# Nanobody substitutions against a ThiS family protein

The target, a ThiS family protein from Candidatus Methanoperedenaceae (possibly a single domain of it): MKVKINYDYSQQALLGKEDEVEVAENTTLGELLAQIDARIIEIGEKKNIDVSGLYMLRNEELGCIVAINKKPPENLLKYKLQNGDEIDIVFGFCGG

The starting nanobody, numbered sequentially along the chain: QVQLVESGGGSVQAGGSLRLSCAASGQALRFATFGWFRQAPGKEREGVAALRVSDDTTYYADSVKGRFTVSLDNAKNTVYLQMNSLKPEDTALYYCAANYPVPGDYLSVSGYKYWGQGTQVTVSA

Structure prediction before any mutation:
Amino acid sequence: MKVKINYDYSQQALLGKEDEVEVAENTTLGELLAQIDARIIEIGEKKNIDVSGLYMLRNEELGCIVAINKKPPENLLKYKLQNGDEIDIVFGFCGG
Amino acid sequence: QVQLVESGGGSVQAGGSLRLSCAASGQALRFATFGWFRQAPGKEREGVAALRVSDDTTYYADSVKGRFTVSLDNAKNTVYLQMNSLKPEDTALYYCAANYPVPGDYLSVSGYKYWGQGTQVTVSA
């Protein structure tokens, strides 16, 4: 199944504006964000830059604001992704 | 980057038991799926067991159901394969593997991005 992720402005220089990601049935939001954070780490290592400010997971908890189909996710990181879900990532100071 | 190091292999007589360990390091490991695979000489690598960490779902090949158990120690980031009632046909090099989502079949080699170096298990008649 496929989901769409729209990255925070701060991530876009590294990741682009958006991605369409193919995931297995029953994939959770947490698993998707962990996969993308792993890619961020790999890019940072390859380019020898500090990318730690771009991770969406912090100490295995959500470290950014996430909306799925314009709503906060049910069950947070345990939310099971659905085909065609649109995920928005937002980093913030006070609302995060 | 997920790094995986297997240990606990060795030689045992048929009917015996071994516990394999896979020490994992990396970011956000609680969202990983771990798999155990094995490869006997001259054969293709085959899936044995898998554990999806986020919900503790487990998967087993039919040939090992009831004899092998996969488990996780979250405090040590270590995945175990408890192998009981071992048979000579269980003789193989055993690999730990991981991915964050594992697409499709959890026992398929193609679903896993990160691999350990393997640990040998030898079961004598």
């Amino acid at each position: 199944m496929k989901v769409k992720i729209n990255y925070d402005y701060s991530q876009q220089a590294l990741l682009g504006k958006e991605d369409e990601v193919e995931v297995a049935e029953n994939t959770t939001l947490g698993e998707l964000l962990a996969q993308i954070d792993a890619r961020i780490i790999e890019i940072g290592e390859k380019k020898n830059i500090d990318v730690s400010g771009l991770y969406m997971l912090r100490n295995e908890e959500l470290g950014c604001i996430v909306a799925i189909n314009k709503k906060p996710p049910e069950n947070l990181l345990k939310y099971k992704l659905q085909n065609g879900d649109e995920i928005d990532i937002v980093f913030g100071f006070c609302g995060g | 980057q997920v790094q995986l190091v297997e240990s606990g292999g060795g030689s045992v007589q048929a009917g015996g038991s071994l516990r394999l360990s896979c020490a994992a390091s990396g970011q956000a490991l609680r969202f990983a799926t771990f798999g155990w695979f094995r490869q006997a000489p001259g054969k293709e690598r085959e899936g044995v067991a898998a554990l999806r960490v986020s919900d503790d779902t487990t998967y087993y090949a039919d040939s090992v159901k009831g004899r092998f158990t996969v488990s996780l120690d979250n405090a040590k980031n270590t995945v175990y394969l408890q192998m009981n009632s071992l048979k000579p046909e269980d003789t193989a090099l055993y690999y730990c593997a991981a991915n964050y989502p594992v697409p499709g079949d959890y026992l398929s080699v193609s679903g896993y991005k990160y691999w350990g170096q393997g640990t040998q298990v030898t079961v004598s008649a």

The site centred on a target helix bearing Glu31, Ala34, Gln35, Ala38 and Glu42. The binder's CDR3 lay along this helix, while CDR1 reached the target's Glu60 loop and CDR2 met its Asn26 and Glu31. All structures and changes in binding were computed, not measured.

## 1. F31L/R52L

This candidate ranked far below the starting design and had no reliable pose. In CDR1, Phe31 had rested against target Gly30, Glu31, Ala34, Leu57, Glu60 and Leu77. In CDR2, Arg52 had formed a salt bridge with target Glu31 and a hydrogen bond to the Asn26 backbone. Leucine offers neither the broad ring nor the charge, so either loss could have mattered.

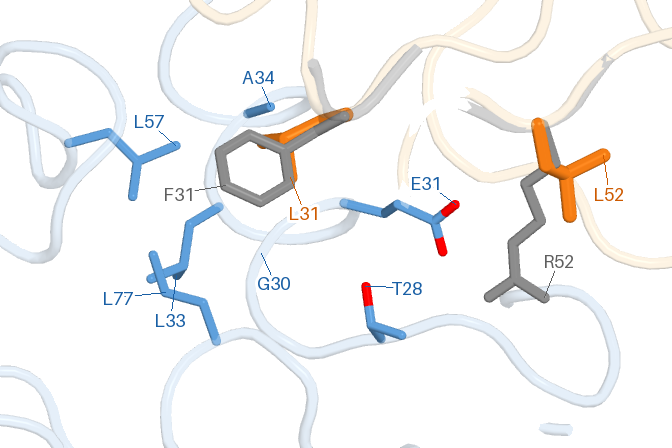
F31L/R52L overlaid on the earlier pose near target Gly30, Glu31 and Leu57, with old side chains gray, new ones orange and target residues blue. Only one of the repeated predictions is pictured each time, with dashes for its possible hydrogen bonds; the text goes by what most predictions agree on, which may be fewer bonds.

## 2. A28F/R52E

Predicted affinity decreased with A28F/R52E, and the binding mode was uncertain. Ala28 in CDR1 had only grazed target Ala34, Leu57 and Glu60. Reversing the charge at binder position 52 probably replaced attraction to target Glu31 with repulsion, though the phenylalanine's effect could not be separated.

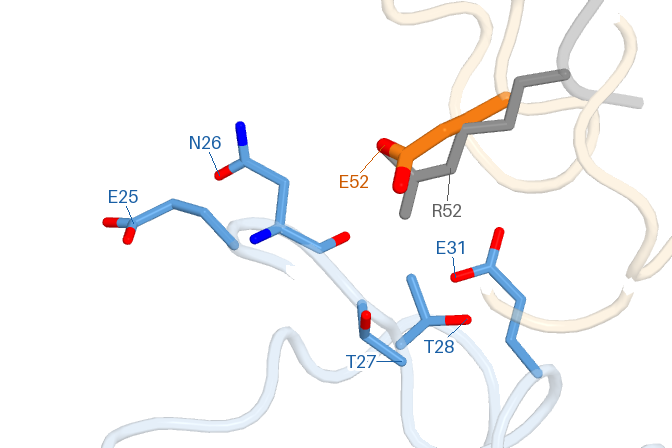
R52E near target Asn26, Thr28 and Glu31.

## 3. R30N/R52G

R30N/R52G ranked much lower, without a dependable pose. Arg30 in CDR1 had lain against target Glu60 and hydrogen-bonded to its backbone. Removing both arginines stripped positive charge from an interface with an acidic partner, and glycine left no side chain to reach target Glu31.

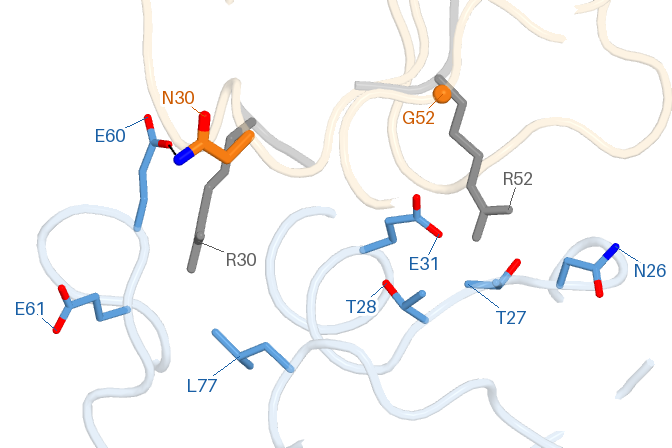
R30N/R52G near target Asn26, Glu31 and Glu60.

## 4. P101V/P103L

Changing these CDR3 prolines sharply decreased predicted affinity. Pro101 had packed against target Gln35, while Pro103 had only brushed Ala24. Replacing prolines can loosen a loop, but no convincing pose emerged to show what had happened.

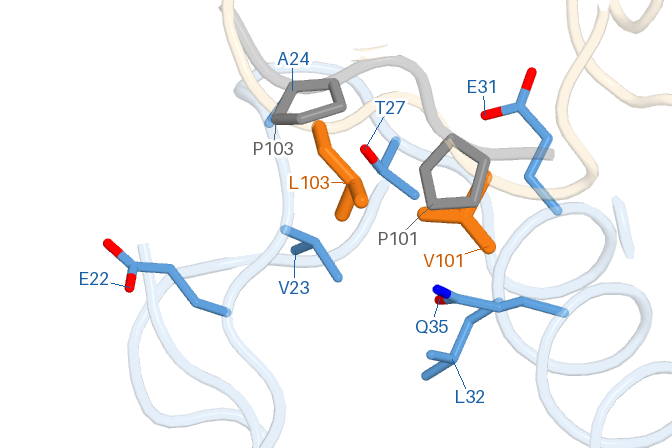
P101V/P103L near target Glu22, Ala24 and Gln35.

## 5. P101V/P103S

Predicted affinity increased greatly with P101V/P103S, which became the best design so far. Val101 nestled among target Val23, Thr27, Glu31, Leu32 and Gln35, and its backbone hydrogen-bonded to Gln35. Ser103 packed against target Glu22, while binder Leu29 lost its backbone hydrogen bond to Glu60.

Valine supplies a branched hydrophobic group and a backbone NH, both absent in proline. Yet candidate 4 also had Val101, so the gap between them came from position 103. A small polar residue probably suited the neighbourhood of target Glu22 better than leucine.

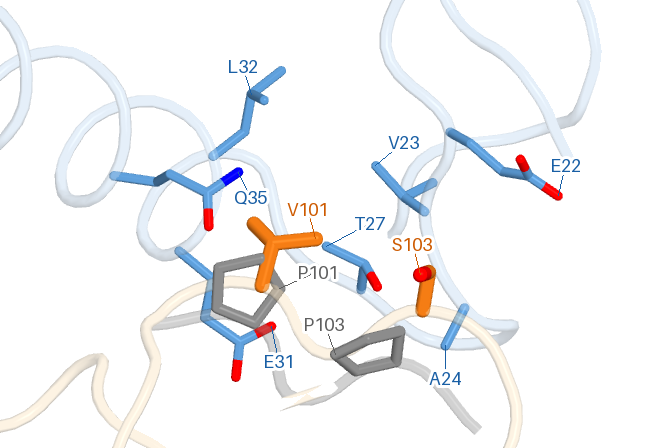
P101V/P103S near target Glu22, Val23, Leu32 and Gln35.

## 6. R30S/S54V

This pair ranked higher and was carried forward. Binder Arg30, which by then also formed a salt bridge with target Glu61, gave way to a serine that hydrogen-bonded to Glu60 through both backbone and side chain. In CDR2, Val54 traded serine's hydrogen bond to target Glu31 for packing against it. Binder Leu29 regained its bond to Glu60, and Phe31 lost contact with target Ala34. Valine may have suited the nonpolar stem of Glu31, but neither substitution was tested alone.

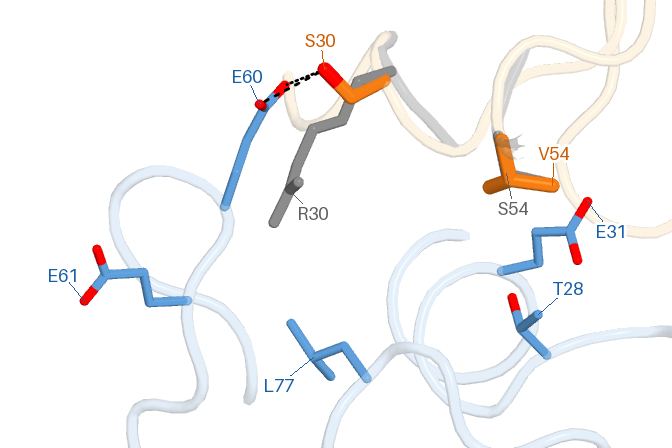
R30S/S54V near target Glu31, Glu60 and Glu61.

## 7. T33S/Y106R

Against the best design so far, T33S/Y106R brought a large decrease in predicted affinity and no trustworthy pose. Thr33 in CDR1 had been marginally in contact with target Glu31, as had Tyr106 in CDR3 with Ala24. Such light contacts did not explain the result; these residues may have supported the loops' shapes.

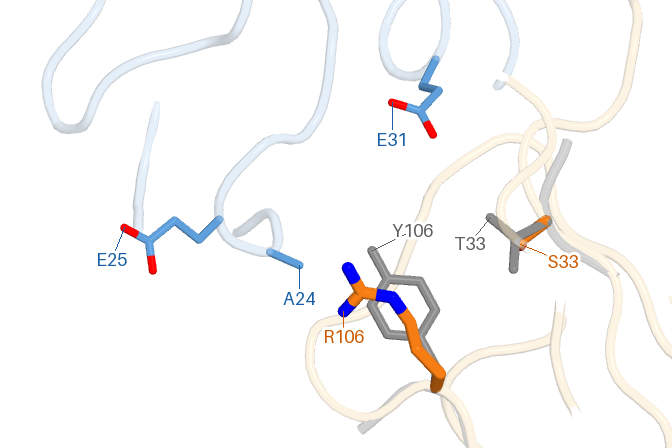
T33S/Y106R overlaid on the earlier pose near target Ala24, Glu25 and Glu31.

## 8. Y100T/K113R

The candidate fell far down the ranking, its placement unresolved. In CDR3, Tyr100 had covered target Ala34, Gln35 and Ala38, and Lys113 had formed a salt bridge with Glu42. Arginine retained the charge, making the lost ring the likelier cause, since threonine would cover little of that helix face.

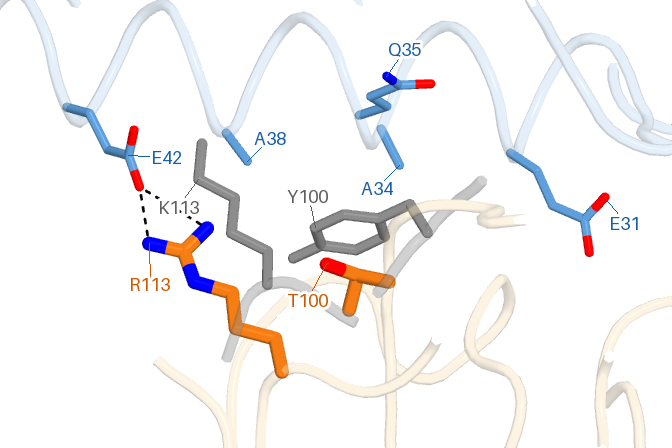
Y100T/K113R near target Ala34, Gln35, Ala38 and Glu42.

## 9. F31T/Y100F

Predicted affinity decreased steeply here, and the model found no secure pose. Binder position 100 kept its ring and lost only a hydroxyl with no identified hydrogen bond to the target. Shrinking binder Phe31 to threonine was more drastic and probably gave up packing around target Gly30, Leu57 and Leu77, although Y100F may have contributed.

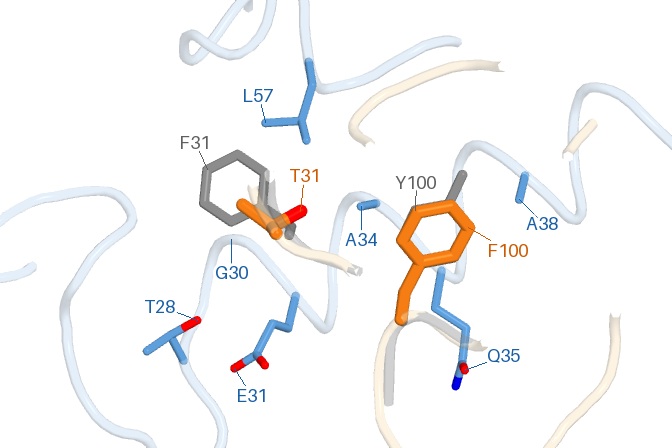
F31T/Y100F overlaid on the earlier pose near target Gly30, Ala34, Gln35 and Leu57.

## 10. A28P/V54L

A28P/V54L ranked far lower. Pro28 packed against target Glu60, where alanine had made little contact, and binder Phe31 recovered its contact with Ala34. Leu54, however, left target Glu31 for Thr28 and Lys78. The longer side chain may have fitted poorly beside Glu31, or proline may have strained CDR1.

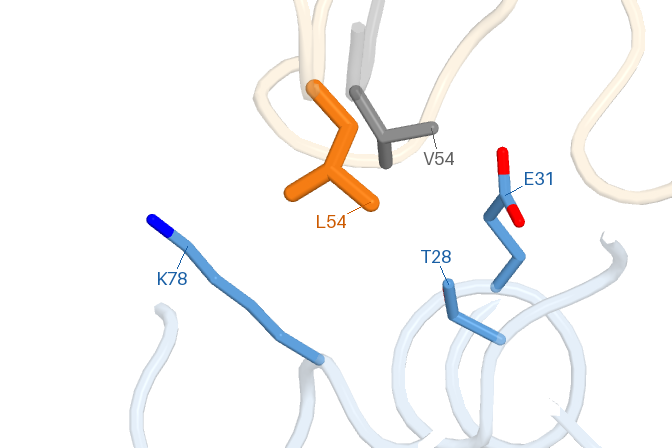
V54L near target Thr28, Glu31 and Lys78.

## 11. L29Y/F31P

These CDR1 substitutions caused a large decrease in predicted affinity, leaving the pose in doubt. Binder Leu29 had bonded to target Glu60 through its backbone, which tyrosine could in principle also do. Proline, by contrast, removed the Phe31 ring from target Gly30, Leu57 and Leu77 and probably constrained the loop.

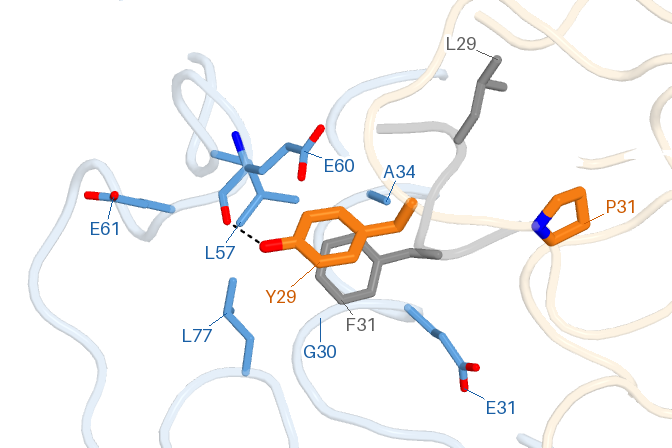
L29Y/F31P near target Gly30, Leu57, Glu60 and Leu77.

## 12. A28Y/S30R

With A28Y/S30R, predicted affinity increased, giving a new best design so far. Where alanine had scarcely reached the target, Tyr28 packed against Ala34, Asp37 and Leu57 and hydrogen-bonded to Asp37. The restored Arg30 replaced serine's bonds with packing on target Glu60, a salt bridge to it and a hydrogen bond to its backbone.

Binder Phe31 again met target Ala34 and Ser103 packed against Glu22, while Leu29 lost its bond to Glu60. Tyrosine plausibly suited a patch combining nonpolar surface with a carboxylate, but the gain belonged to the pair.

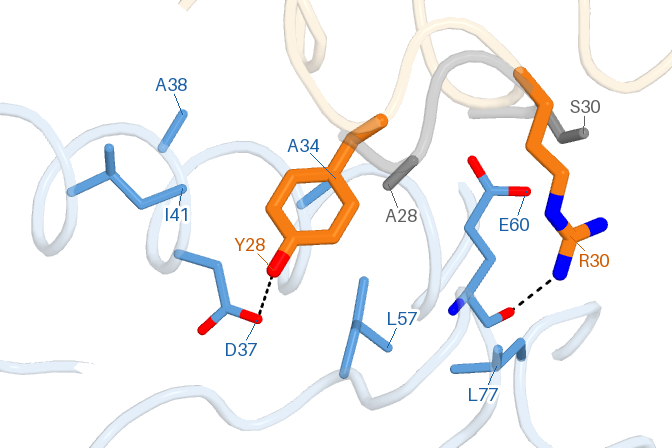
A28Y/S30R near target Ala34, Asp37, Leu57 and Glu60.

## 13. R30K/V54Y

This candidate ranked far below the best design so far. Lys30 reproduced arginine's contacts with target Glu60, whereas Tyr54 left Glu31 for Thr28, Leu77 and Lys78. Binder Arg52 gained packing on target Asn26, but Gln1 lost a hydrogen bond to Glu45 and Gln27 lost contact with Ile41. As with Leu54, bulk at this position was a plausible cause and may have shifted the binder.

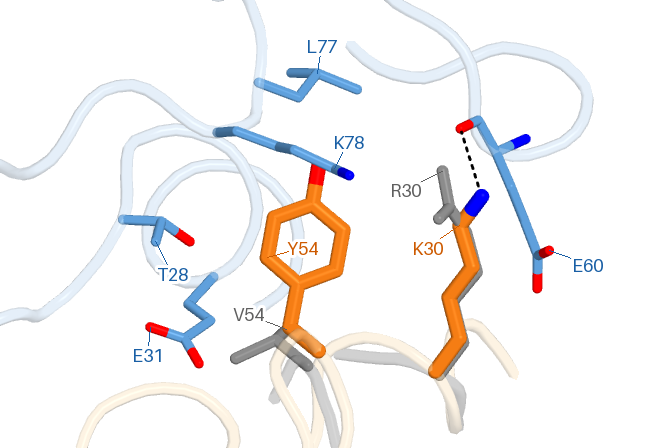
R30K/V54Y near target Thr28, Glu31, Glu60 and Lys78.

## 14. Y28F/V54A

Trimming both side chains decreased predicted affinity substantially. Phe28 kept the packing on target Ala34, Asp37 and Leu57 and added Ile41, but lacked the hydroxyl that had bonded to Asp37. Ala54 hardly reached target Glu31. Either loss could have outweighed the added packing, which also included binder Arg52 against target Asn26.

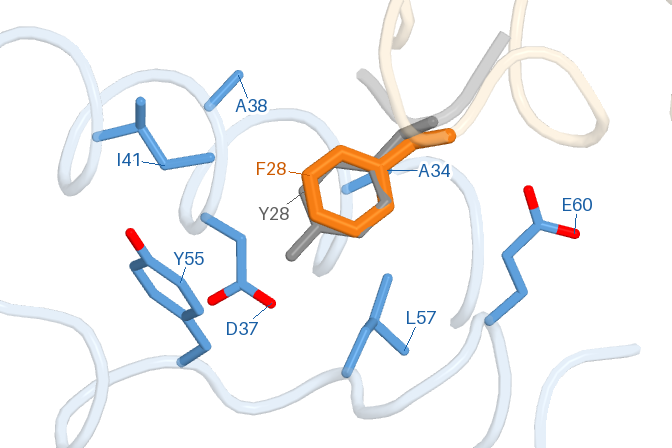
Y28F near target Ala34, Asp37, Ile41 and Leu57.

## 15. N99R/V101I

N99R/V101I ranked much lower and yielded no credible pose. In CDR3, Asn99 had only skimmed target Gln35, while Val101 had been surrounded by Val23, Thr27, Glu31, Leu32 and Gln35. Isoleucine's extra carbon may have crowded that hollow, or the long arginine may have disturbed the loop.

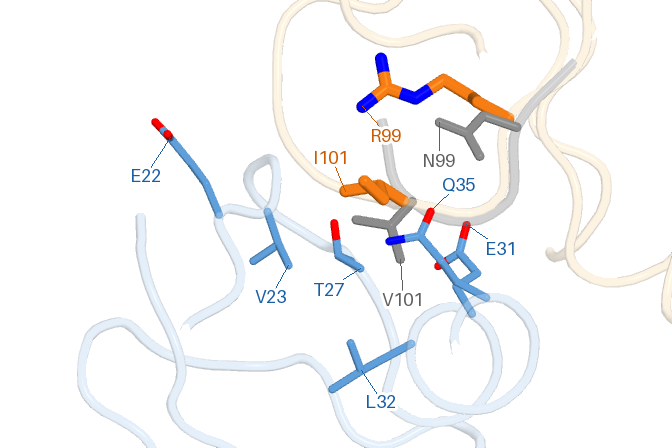
N99R/V101I overlaid on the earlier pose near target Val23, Leu32 and Gln35.

## 16. Y28I/R30W

A large decrease in predicted affinity followed Y28I/R30W, with no well-defined pose. Isoleucine could not reproduce binder Tyr28's hydrogen bond to target Asp37, nor tryptophan Arg30's salt bridge with Glu60. Exchanging these CDR1 residues for hydrophobic ones probably left both carboxylates poorly partnered.

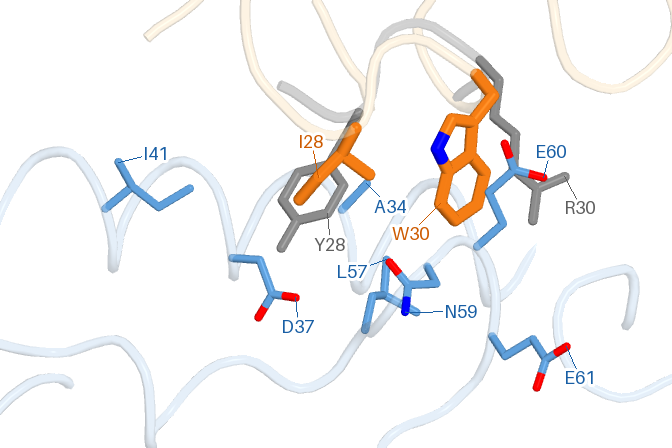
Y28I/R30W near target Asp37, Leu57 and Glu60.

## The final design and what the target wants

Candidate 12 was the best overall, ranking far above the start with a confidently predicted interface. It carried A28Y/S54V/P101V/P103S, with Arg30 restored.

Final sequence: QVQLVESGGGSVQAGGSLRLSCAASGQYLRFATFGWFRQAPGKEREGVAALRVVDDTTYYADSVKGRFTVSLDNAKNTVYLQMNSLKPEDTALYYCAANYVVSGDYLSVSGYKYWGQGTQVTVSA

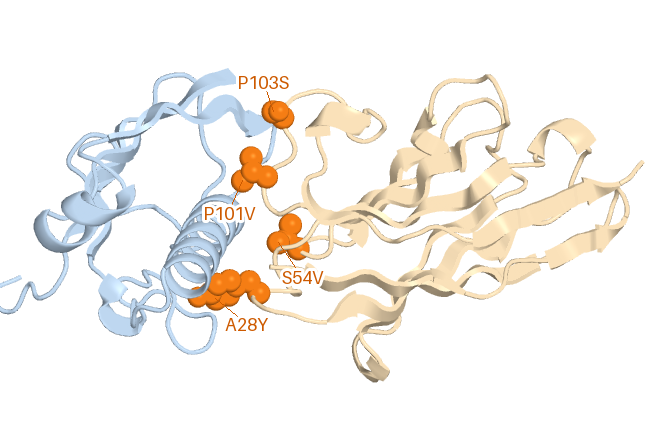
The final complex, with the target pale blue, the binder pale orange and side chains that differ from the start as orange spheres.

The predictions favored close nonpolar packing around the target helix, bordered by partners for its acidic residues. Because substitutions came in pairs, most preferences at single positions remained inferences.

In CDR3, they favored Val101 in the hollow by target Val23 and Leu32, together with a small polar Ser103 near Glu22. Between them, the Val102 backbone hydrogen-bonded to that of target Ala24. Tyr100 covered the helix, Tyr106 packed on Ala24, and Lys113 and Tyr114 engaged Glu42.

In CDR1, they favored Tyr28 with its hydroxyl for target Asp37, and the Phe31 ring against Gly30, Leu57 and Leu77. Position 30 worked with arginine or serine bonding to target Glu60. In CDR2, they favored positively charged Arg52 and medium-sized Val54, both against target Glu31.

The predictions argued against leucine at binder position 103. Every candidate that replaced Phe31, Arg52 or Tyr100, or made Val54 larger or smaller, also ranked lower, and even lightly contacting positions such as 33 and 106 could not be assumed free to change.